# An antibody Fv against a grapevine UBN2 domain

Target, from a UBN2 domain-containing protein of Vitis vinifera: MKENETIVEMITRFTDIVNGLKALGKTLKESEKVMKILRSLPSKWHTNVTAIQEAKDLTKLPMEELIGSLMTYEINLTKKL

Starting antibody Fv: VH: QVQLQHSGGGLEQPGGSLRISCAASGFTVSDSSMSWVRQAPGKGLQWVSTIWSSGGSTHYADSVRGRFTVSRDTSKNMVYLQMNSLRVEDTALYYCVKSSLHEDFWGQGTLVTVSS VL: DIQMTQSPATLSVSPGETVTLSCRASQSVLLLLAWYRHKAGQAPMILVSGASIRASGAPARFSGSGYGTEFTLTITSLQSEDFAVYYCLQFATGRPTFGQGTKVEVK

Modelled complex:
């Protein structure tokens, strides 16, 4: 886990891993992908992750909703600076 | 204000080498992912290479891997693309790009021509 | 690499019309899809990032949608500067790829 990694860089690294597993005949369920993303986030994201975990049933969290919220959060951080 | 200024384009022969450069102002090149994108005459846009902000990892399109090297010099605030073993199909207008989720900044491009 | 296929290849329309451009990915790119307008003689301009996030400086008439493998860009009330080539770009992997482009031309 890299502390200065952007959300795009993290998702790219995650996608490359998932594609590598698929090439080896291994696929992940969407919930497993969600959990891998949540566990891969740098510490600066922990407040956002904790709020998601407490407000949502993670077995039902769509990947689109997770990634959309992470992108929005990162954009809002850059605008405040 | 973000600005990207290109230099180093020109004419080369197949098998030759050329380095193109991108001078950045208004931000530090190591704080952003920096990419090279090219457009060959009459063709669409093609991503060439990226150097990531975190860790400086480099990534390349298959068509250039092993021949091109992207790098940056934070002290001069420059991004470079070293192009070796040039081929005619590398002929293109090359853009340096600073990307984020909500905006991009593109240089005006520099022309590289590879012909006998 | 992920192949991006745009349709239609060419679209002939009149100013003021509303158009929808399509982009299909050979495998999921999640939300990591951008749209660009490219006019000859100028650098490409980003319109939408994150599939649906309008980029800074992009006119409000541009909107994007989609997730996974199917994406659209909608342009309402086409302006003269909108007659150009449009590209989608996936940036979900370490090797981003552009679609081949859709040319929007005046009827």
């Amino acid at each position: 886990m890299k502390e200065n990694e952007t959300i795009v860089e993290m998702i790219t690294r995650f996608t490359d891993i998932v594609n590598g597993l698929k090439a080896l005949g291994k696929t992940l369920k969407e919930s497993e992908k969600v959990m891998k993303i949540l566990r891969s986030l740098p510490s600066k994201w922990h407040t956002n992750v904790t709020a998601i975990q407490e407000a949502k049933d993670l077995t039902k969290l769509p990947m689109e909703e997770l990634i959309g919220s992470l992108m929005t959060y990162e954009i809002n951080l850059t605008k405040k600076l | 204000q973000v600005q990207l200024q290109h230099s180093g384009g020109g004419l080369e022969q197949p098998g030759g080498s050329l380095r193109i450069s991108c001078a950045a102002s208004g931000f530090t090149v190591s704080d952003s992912s920096m990419s090279w994108v090219r457009q060959a005459p009459g063709k669409g846009l093609q991503w060439v290479s990226t150097i990531w902000s975190s860790g400086g990892s480099t990534h390349y399109a298959d068509s250039v891997r092993g021949r091109f090297t992207v790098s940056r010099d934070t002290s001069k605030n420059m991004v470079y693309l070293q192009m070796n073993s040039l081929r005619v199909e590398d002929t293109a207008l090359y853009y340096c790009v600073k990307s984020s989720l909500h905006e991009d900044f593109w240089g005006q491009g520099t022309l590289v021509t590879v012909s006998s | 690499d992920i192949q991006m296929t745009q349709s239609p290849a060419t679209l002939s329309v009149s100013p003021g019309e509303t158009v929808t451009l399509s982009c299909r990915a050979s495998q999921s790119v999640l939300l990591l899809l951008a749209w660009y307008r490219h006019k000859a003689g100028q650098a490409p301009m980003i319109l939408v990032s994150g599939a649906s996030i309008r980029a800074s400086g992009a006119p409000a008439r541009f909107s994007g949608s989609g997730y996974g493998t199917e994406f659209t860009l909608t342009i309402t009330s086409l302006q003269s500067e909108d007659f150009a080539v449009y590209y989608c770009l996936q940036f979900a992997t370490g090797r981003p790829t552009f679609g081949q482009g859709t040319k929007v031309e005046v009827k």

The site is mostly helical. Target Val8, Ile11, Met63, Ile67, Met71 and Ile75 form a hydrophobic surface, met by CDR-H3 and several VL side chains. Alongside it, CDR-H1 and CDR-H2 hydrogen-bond to target Glu9, and the CDR-L3 backbone to target Thr15 and Asp16.

Antibody residues are marked VH or VL and numbered sequentially along each chain. Every structure here is a prediction, and every binding outcome is inferred from those structures, not measured. Each mutant is made from the running best, initially the starting Fv, and compared with it.

## The polar edges of the site

What does VH Ser33Gly do in CDR-H1?

Prediction: The mutant ranks about the same and is not kept. Ser33 hydrogen-bonds to target Glu9, whereas glycine has no hydroxyl and makes no lasting contact. The bond seems dispensable, perhaps because CDR-H2 also reaches Glu9.

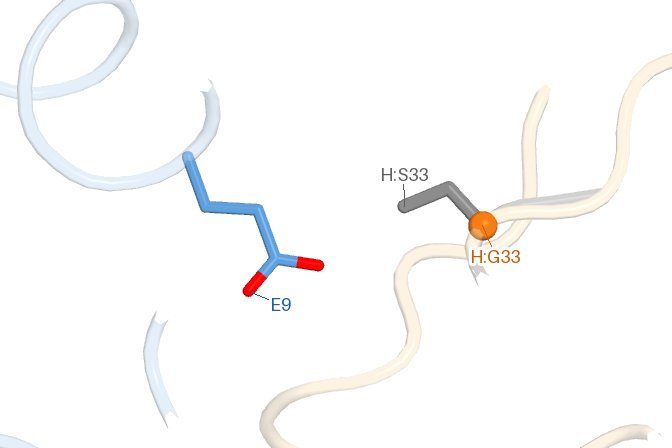
VH Ser33Gly beside target Glu9, with the old side chain in gray, the new in orange and target residues in blue. Only one of the repeated predictions is pictured each time, with dashes for its possible hydrogen bonds; a bond that most other predictions lack is treated as absent in the text.

How does VL Thr93Val, in CDR-L3, compare?

Prediction: It ranks worse and is dropped. Thr93 only grazes target Thr12, Thr15, Asp16 and Asn19. Valine keeps threonine's shape but replaces the hydroxyl with a methyl, which might suit these polar neighbours less well. The mutant cannot be placed reliably on the target, so the cause is uncertain.

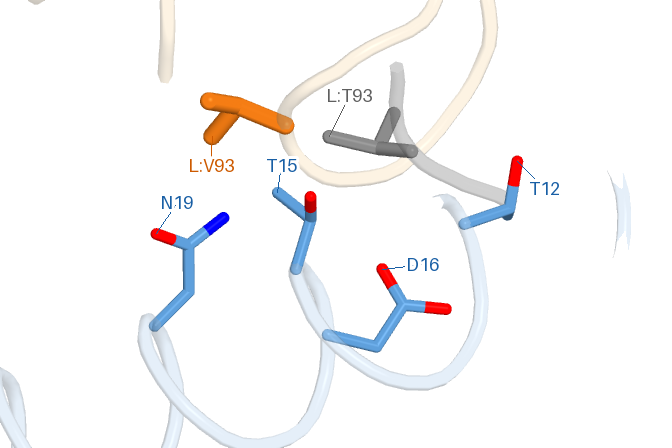
VL Thr93Val, overlaid on the earlier design's pose, near target Thr12, Thr15, Asp16 and Asn19.

What happens when VH Ser53Arg in CDR-H2 is paired with VL Gly50Ala in CDR-L2?

Prediction: The pair is predicted to impair binding and is set aside. Ser53 bonds to target Glu9 through both backbone and side chain, while Gly50 just brushes target Met71. Arginine might seem a natural partner for glutamate, but no trustworthy arrangement of the complex emerges, and either mutation could be responsible.

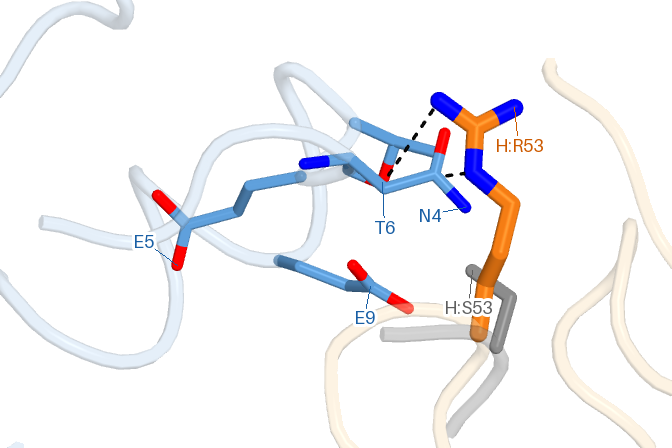
VH Ser53Arg with target Asn4, Glu5, Thr6 and Glu9.

And VH Ser53Ile on its own?

Prediction: The ranking hardly moves, so the starting Fv stays. Isoleucine retains the backbone hydrogen bond to target Glu9 but cannot form the side-chain one, and VH Ser33 loses its bond to Glu9 too. Neither hydroxyl appears essential.

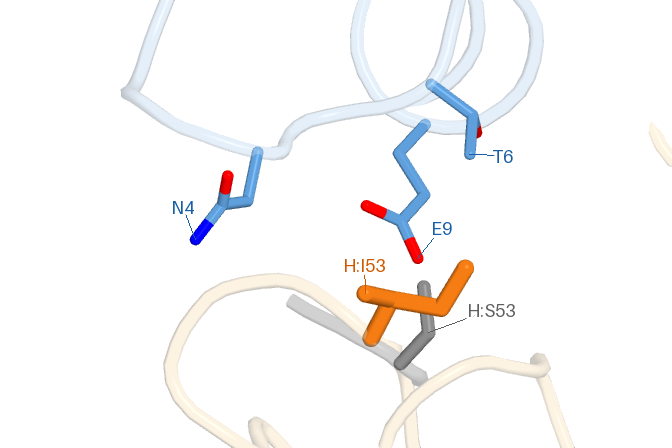
VH Ser53Ile with target Asn4, Thr6 and Glu9.

## The CDR3 loops

What is the effect of VH His102Pro in CDR-H3?

Prediction: This mutant ranks better and becomes the running best. Proline rests against target Ile75 as histidine does, while neighbouring VH Leu101 loses its packing on target Val8. The contacts do not explain the gain, though a nonpolar ring may suit isoleucine better, and proline may stiffen the loop.

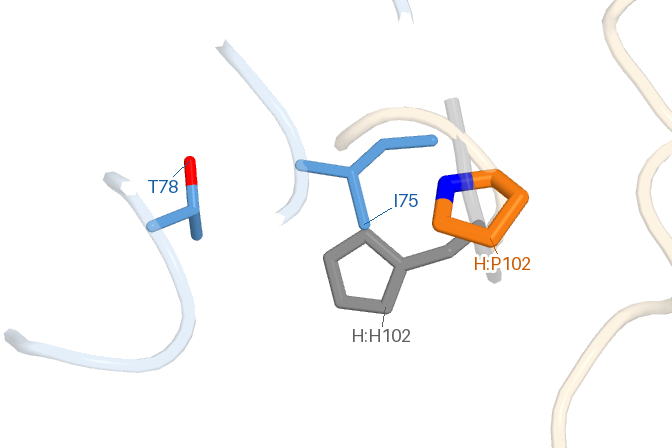
VH His102Pro beside target Ile75 and Thr78.

How does VL Thr93Leu fare?

Prediction: Predicted binding is essentially unchanged, and threonine stays. Leucine turns a glancing contact with target Thr15 into real packing, and VL Leu30 settles against target Ile67. However, the backbone bonds from VL Ala92 to target Thr15 and from VL Gly94 to target Asp16 disappear, so gains and losses may cancel. Leucine also lacks a hydroxyl, so that loss alone cannot explain the valine result.

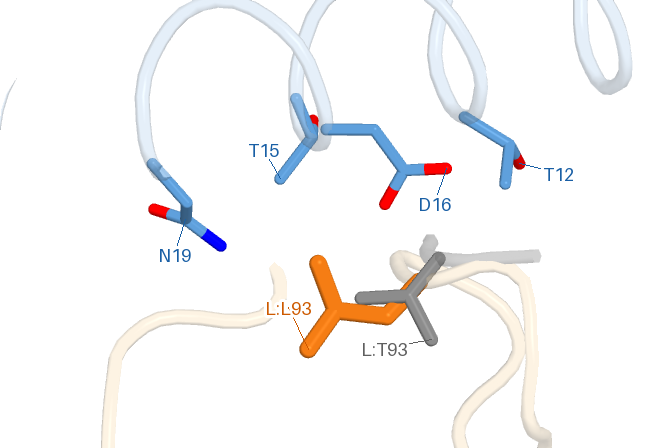
VL Thr93Leu among target Thr12, Thr15, Asp16 and Asn19.

## The hydrophobic face and the loops around Glu9

What follows from combining VL Leu31Phe in CDR-L1 with VL Phe91Leu in CDR-L3?

Prediction: The mutant ranks far worse and is discarded. In the running best, Leu31 lies against target Glu64, Ile67 and Met71, while Phe91 covers target Val8 and bonds through its backbone to target Thr12. Both positions stay hydrophobic but change shape. With no dependable model of the mutant complex, their effects cannot be separated.

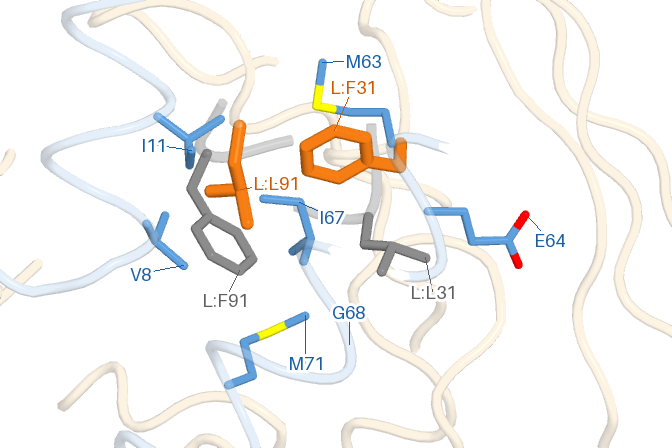
VL Leu31Phe and VL Phe91Leu with target Val8, Ile11, Glu64, Ile67 and Met71.

What if VL Leu31Phe is instead paired with VH Trp52Phe in CDR-H2?

Prediction: This pair is predicted to impair binding severely and is also dropped. Trp52 spreads its broad ring over target Glu9 and Thr12, and phenylalanine offers less surface. Again the mutant's placement is unreliable. Leu31Phe is common to both pairs, suggesting that a rigid ring fits poorly against the target helix, but it is never tested alone.

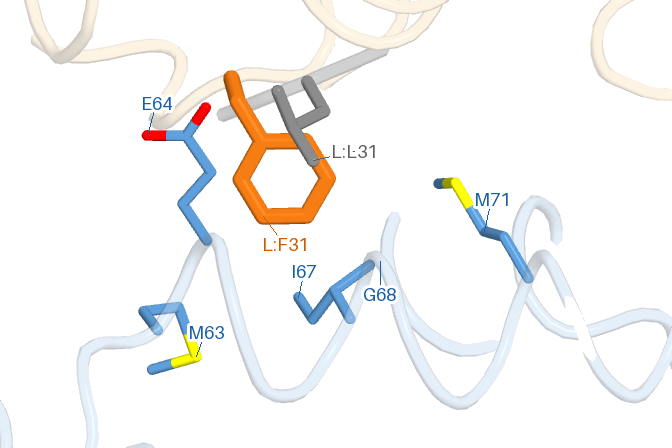
VL Leu31Phe with target Met63, Glu64, Ile67, Gly68 and Met71.

What does VH Ser33Phe do?

Prediction: It ranks level with the running best and is not adopted. The hydrogen bond to target Glu9 gives way to packing on target Val8 and Glu9. With glycine and phenylalanine both tolerated, this position seems to care little about size or polarity.

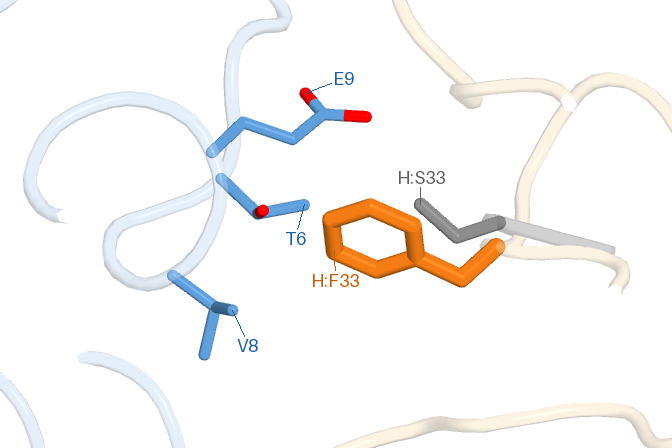
VH Ser33Phe beside target Thr6, Val8 and Glu9.

How does VH Ser53Ile behave now that VH Pro102 is present?

Prediction: Once more the ranking is about the same, and serine stays. The backbone bond to target Glu9 survives and the side-chain bond goes. Elsewhere, VL Gln27 gains a hydrogen bond to target Asn19, with no evident net benefit.

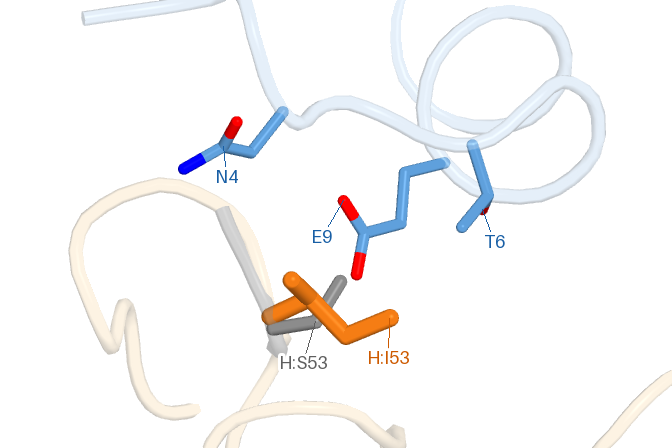
VH Ser53Ile in the VH Pro102 background, with target Asn4, Thr6 and Glu9.

## CDR-L1, CDR-L3 and the VH periphery

What comes of VL Leu30Tyr in CDR-L1?

Prediction: The mutation is predicted to improve binding and is carried forward. Leu30 only skims target Ile11, Thr15 and Met63, whereas tyrosine packs against target Phe14, Thr15, Met63 and Ile67. Its longer, flat side chain probably fills a largely hydrophobic space between the helices that leucine leaves open.

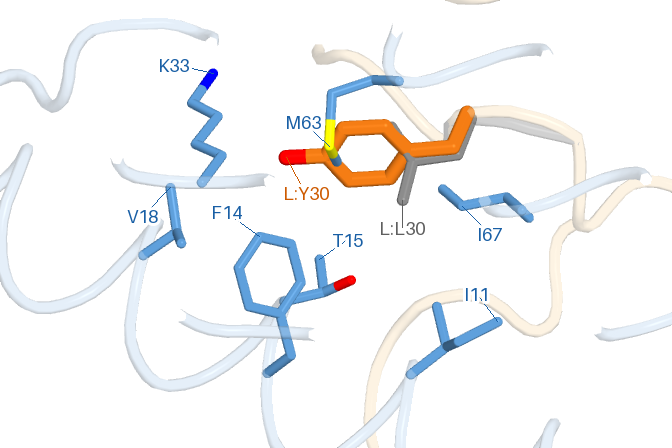
VL Leu30Tyr with target Ile11, Phe14, Thr15, Met63 and Ile67.

How do VH Ser32Ala in CDR-H1 and VL Gly94Ser in CDR-L3 perform together?

Prediction: They rank better, and both enter the running best. Neither serine nor alanine at VH position 32 contacts the target consistently. VL Ser94 keeps glycine's backbone bond to target Asp16 and adds one from its hydroxyl, a good donor for a carboxylate. That is a plausible source of the gain, although neither mutation is tested separately.

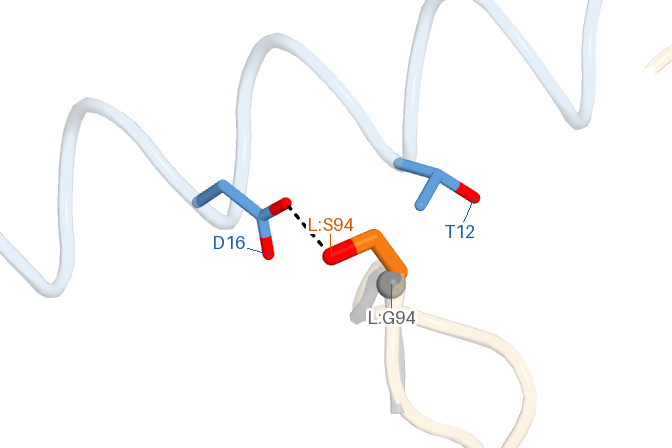
VL Gly94Ser beside target Thr12 and Asp16.

What about VL Leu32Tyr in CDR-L1?

Prediction: This mutant ranks worse, so leucine stays. Leu32 sits against target Ile11 and Met71. Tyrosine reaches Val8 and Ile67 as well, and VL Ile53 gains packing on Met71. However, VL Leu31 loses its contact with target Glu64, and VL Phe91 its backbone bond to target Thr12. The larger ring may win its contacts by displacing its neighbours.

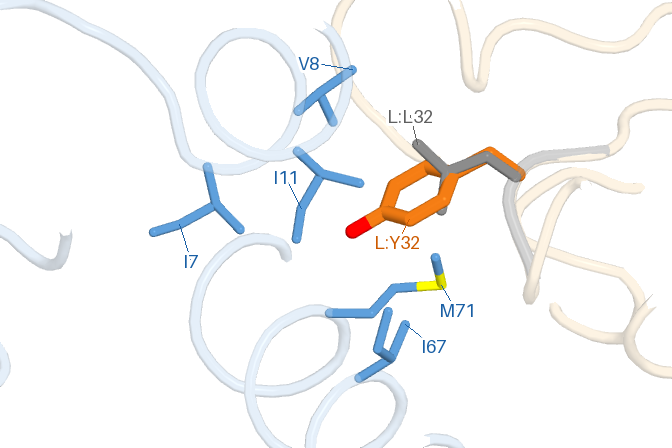
VL Leu32Tyr with target Val8, Ile11, Ile67 and Met71.

What results from VL Tyr30Gln with VL Leu31Ile, both in CDR-L1?

Prediction: The pair ranks far worse and is not retained. Glutamine still touches target Ile67 but gives up tyrosine's packing on Phe14, Thr15 and Met63. Isoleucine meets target Glu64 and Ile67 just as leucine does. Losing the ring is the likelier cause, in line with the Leu30Tyr result, though isoleucine's different branching may contribute.

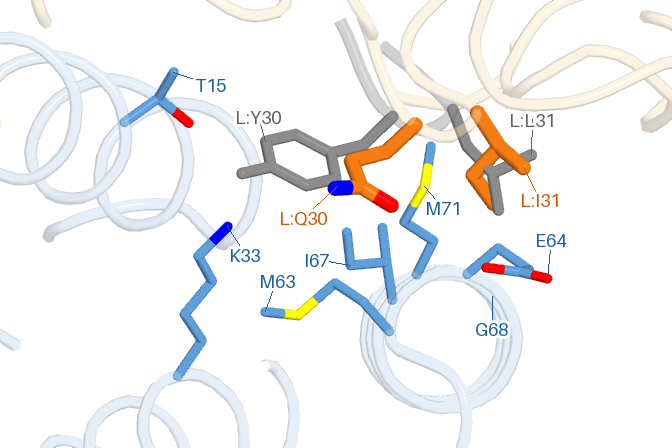
VL Tyr30Gln and VL Leu31Ile with target Thr15, Met63, Glu64 and Ile67.

What is the effect of VH Ser57Pro in CDR-H2 with VH Asp104Glu in CDR-H3?

Prediction: The mutant ranks better, and both mutations are kept. Neither position holds a stable contact with the target, before or after. VH Trp52 gains packing on target Val8, while VH Ser53 loses its bonds to target Glu9 and VH Ser54 its packing on target Glu5. A shift in loop shape is possible, but the contacts neither explain the gain nor assign it to one mutation.

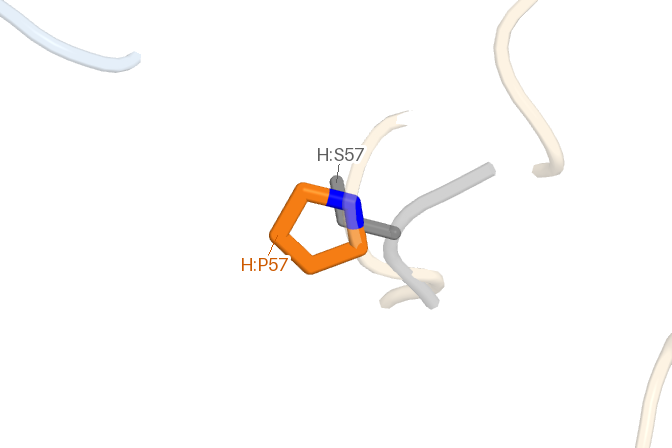
VH Ser57Pro, with no target residue close enough to be drawn.

## What the target wants from a binder

The best design overall carries VH Ser32Ala, Ser57Pro, His102Pro and Asp104Glu, with VL Leu30Tyr and Gly94Ser. It ranks far better than the starting Fv, and its interface is predicted with confidence.

Final antibody Fv: VH: QVQLQHSGGGLEQPGGSLRISCAASGFTVSDASMSWVRQAPGKGLQWVSTIWSSGGPTHYADSVRGRFTVSRDTSKNMVYLQMNSLRVEDTALYYCVKSSLPEEFWGQGTLVTVSS VL: DIQMTQSPATLSVSPGETVTLSCRASQSVYLLLAWYRHKAGQAPMILVSGASIRASGAPARFSGSGYGTEFTLTITSLQSEDFAVYYCLQFATSRPTFGQGTKVEVK

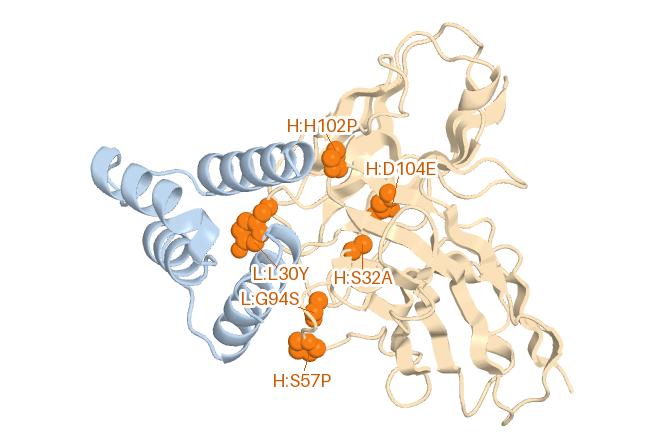
The final complex, with the target in pale blue, the Fv in pale orange and side chains that differ from the start as orange spheres.

The predictions favor close-fitting nonpolar side chains across the hydrophobic face. VL position 30 does best with tyrosine, spanning target Phe14, Thr15, Met63 and Ile67, while VL positions 31 and 32 are best left as leucines against target Ile67, Met71 and Ile11. VH Leu101, VH Pro102 and VL Ile53 gather around target Ile75, and the rings of VH Trp52 and VL Phe91 cover target Val8.

At the polar edges, the favored design uses small hydrogen-bond donors: VH Ser54 for target Glu9, VL Ser94 for target Asp16, and the VL Ala92 backbone for target Thr15. VH positions 33 and 53 accept some nonpolar replacements without benefit.

The predictions argue against tyrosine at VL position 32 and valine at VL position 93. On the weaker evidence of paired mutations, they also discourage phenylalanine at VL position 31, smaller side chains at VL positions 30 and 91 or VH position 52, and combining VH Arg53 with VL Ala50. Added bulk appears to help where it fills open space without costing its neighbours their contacts.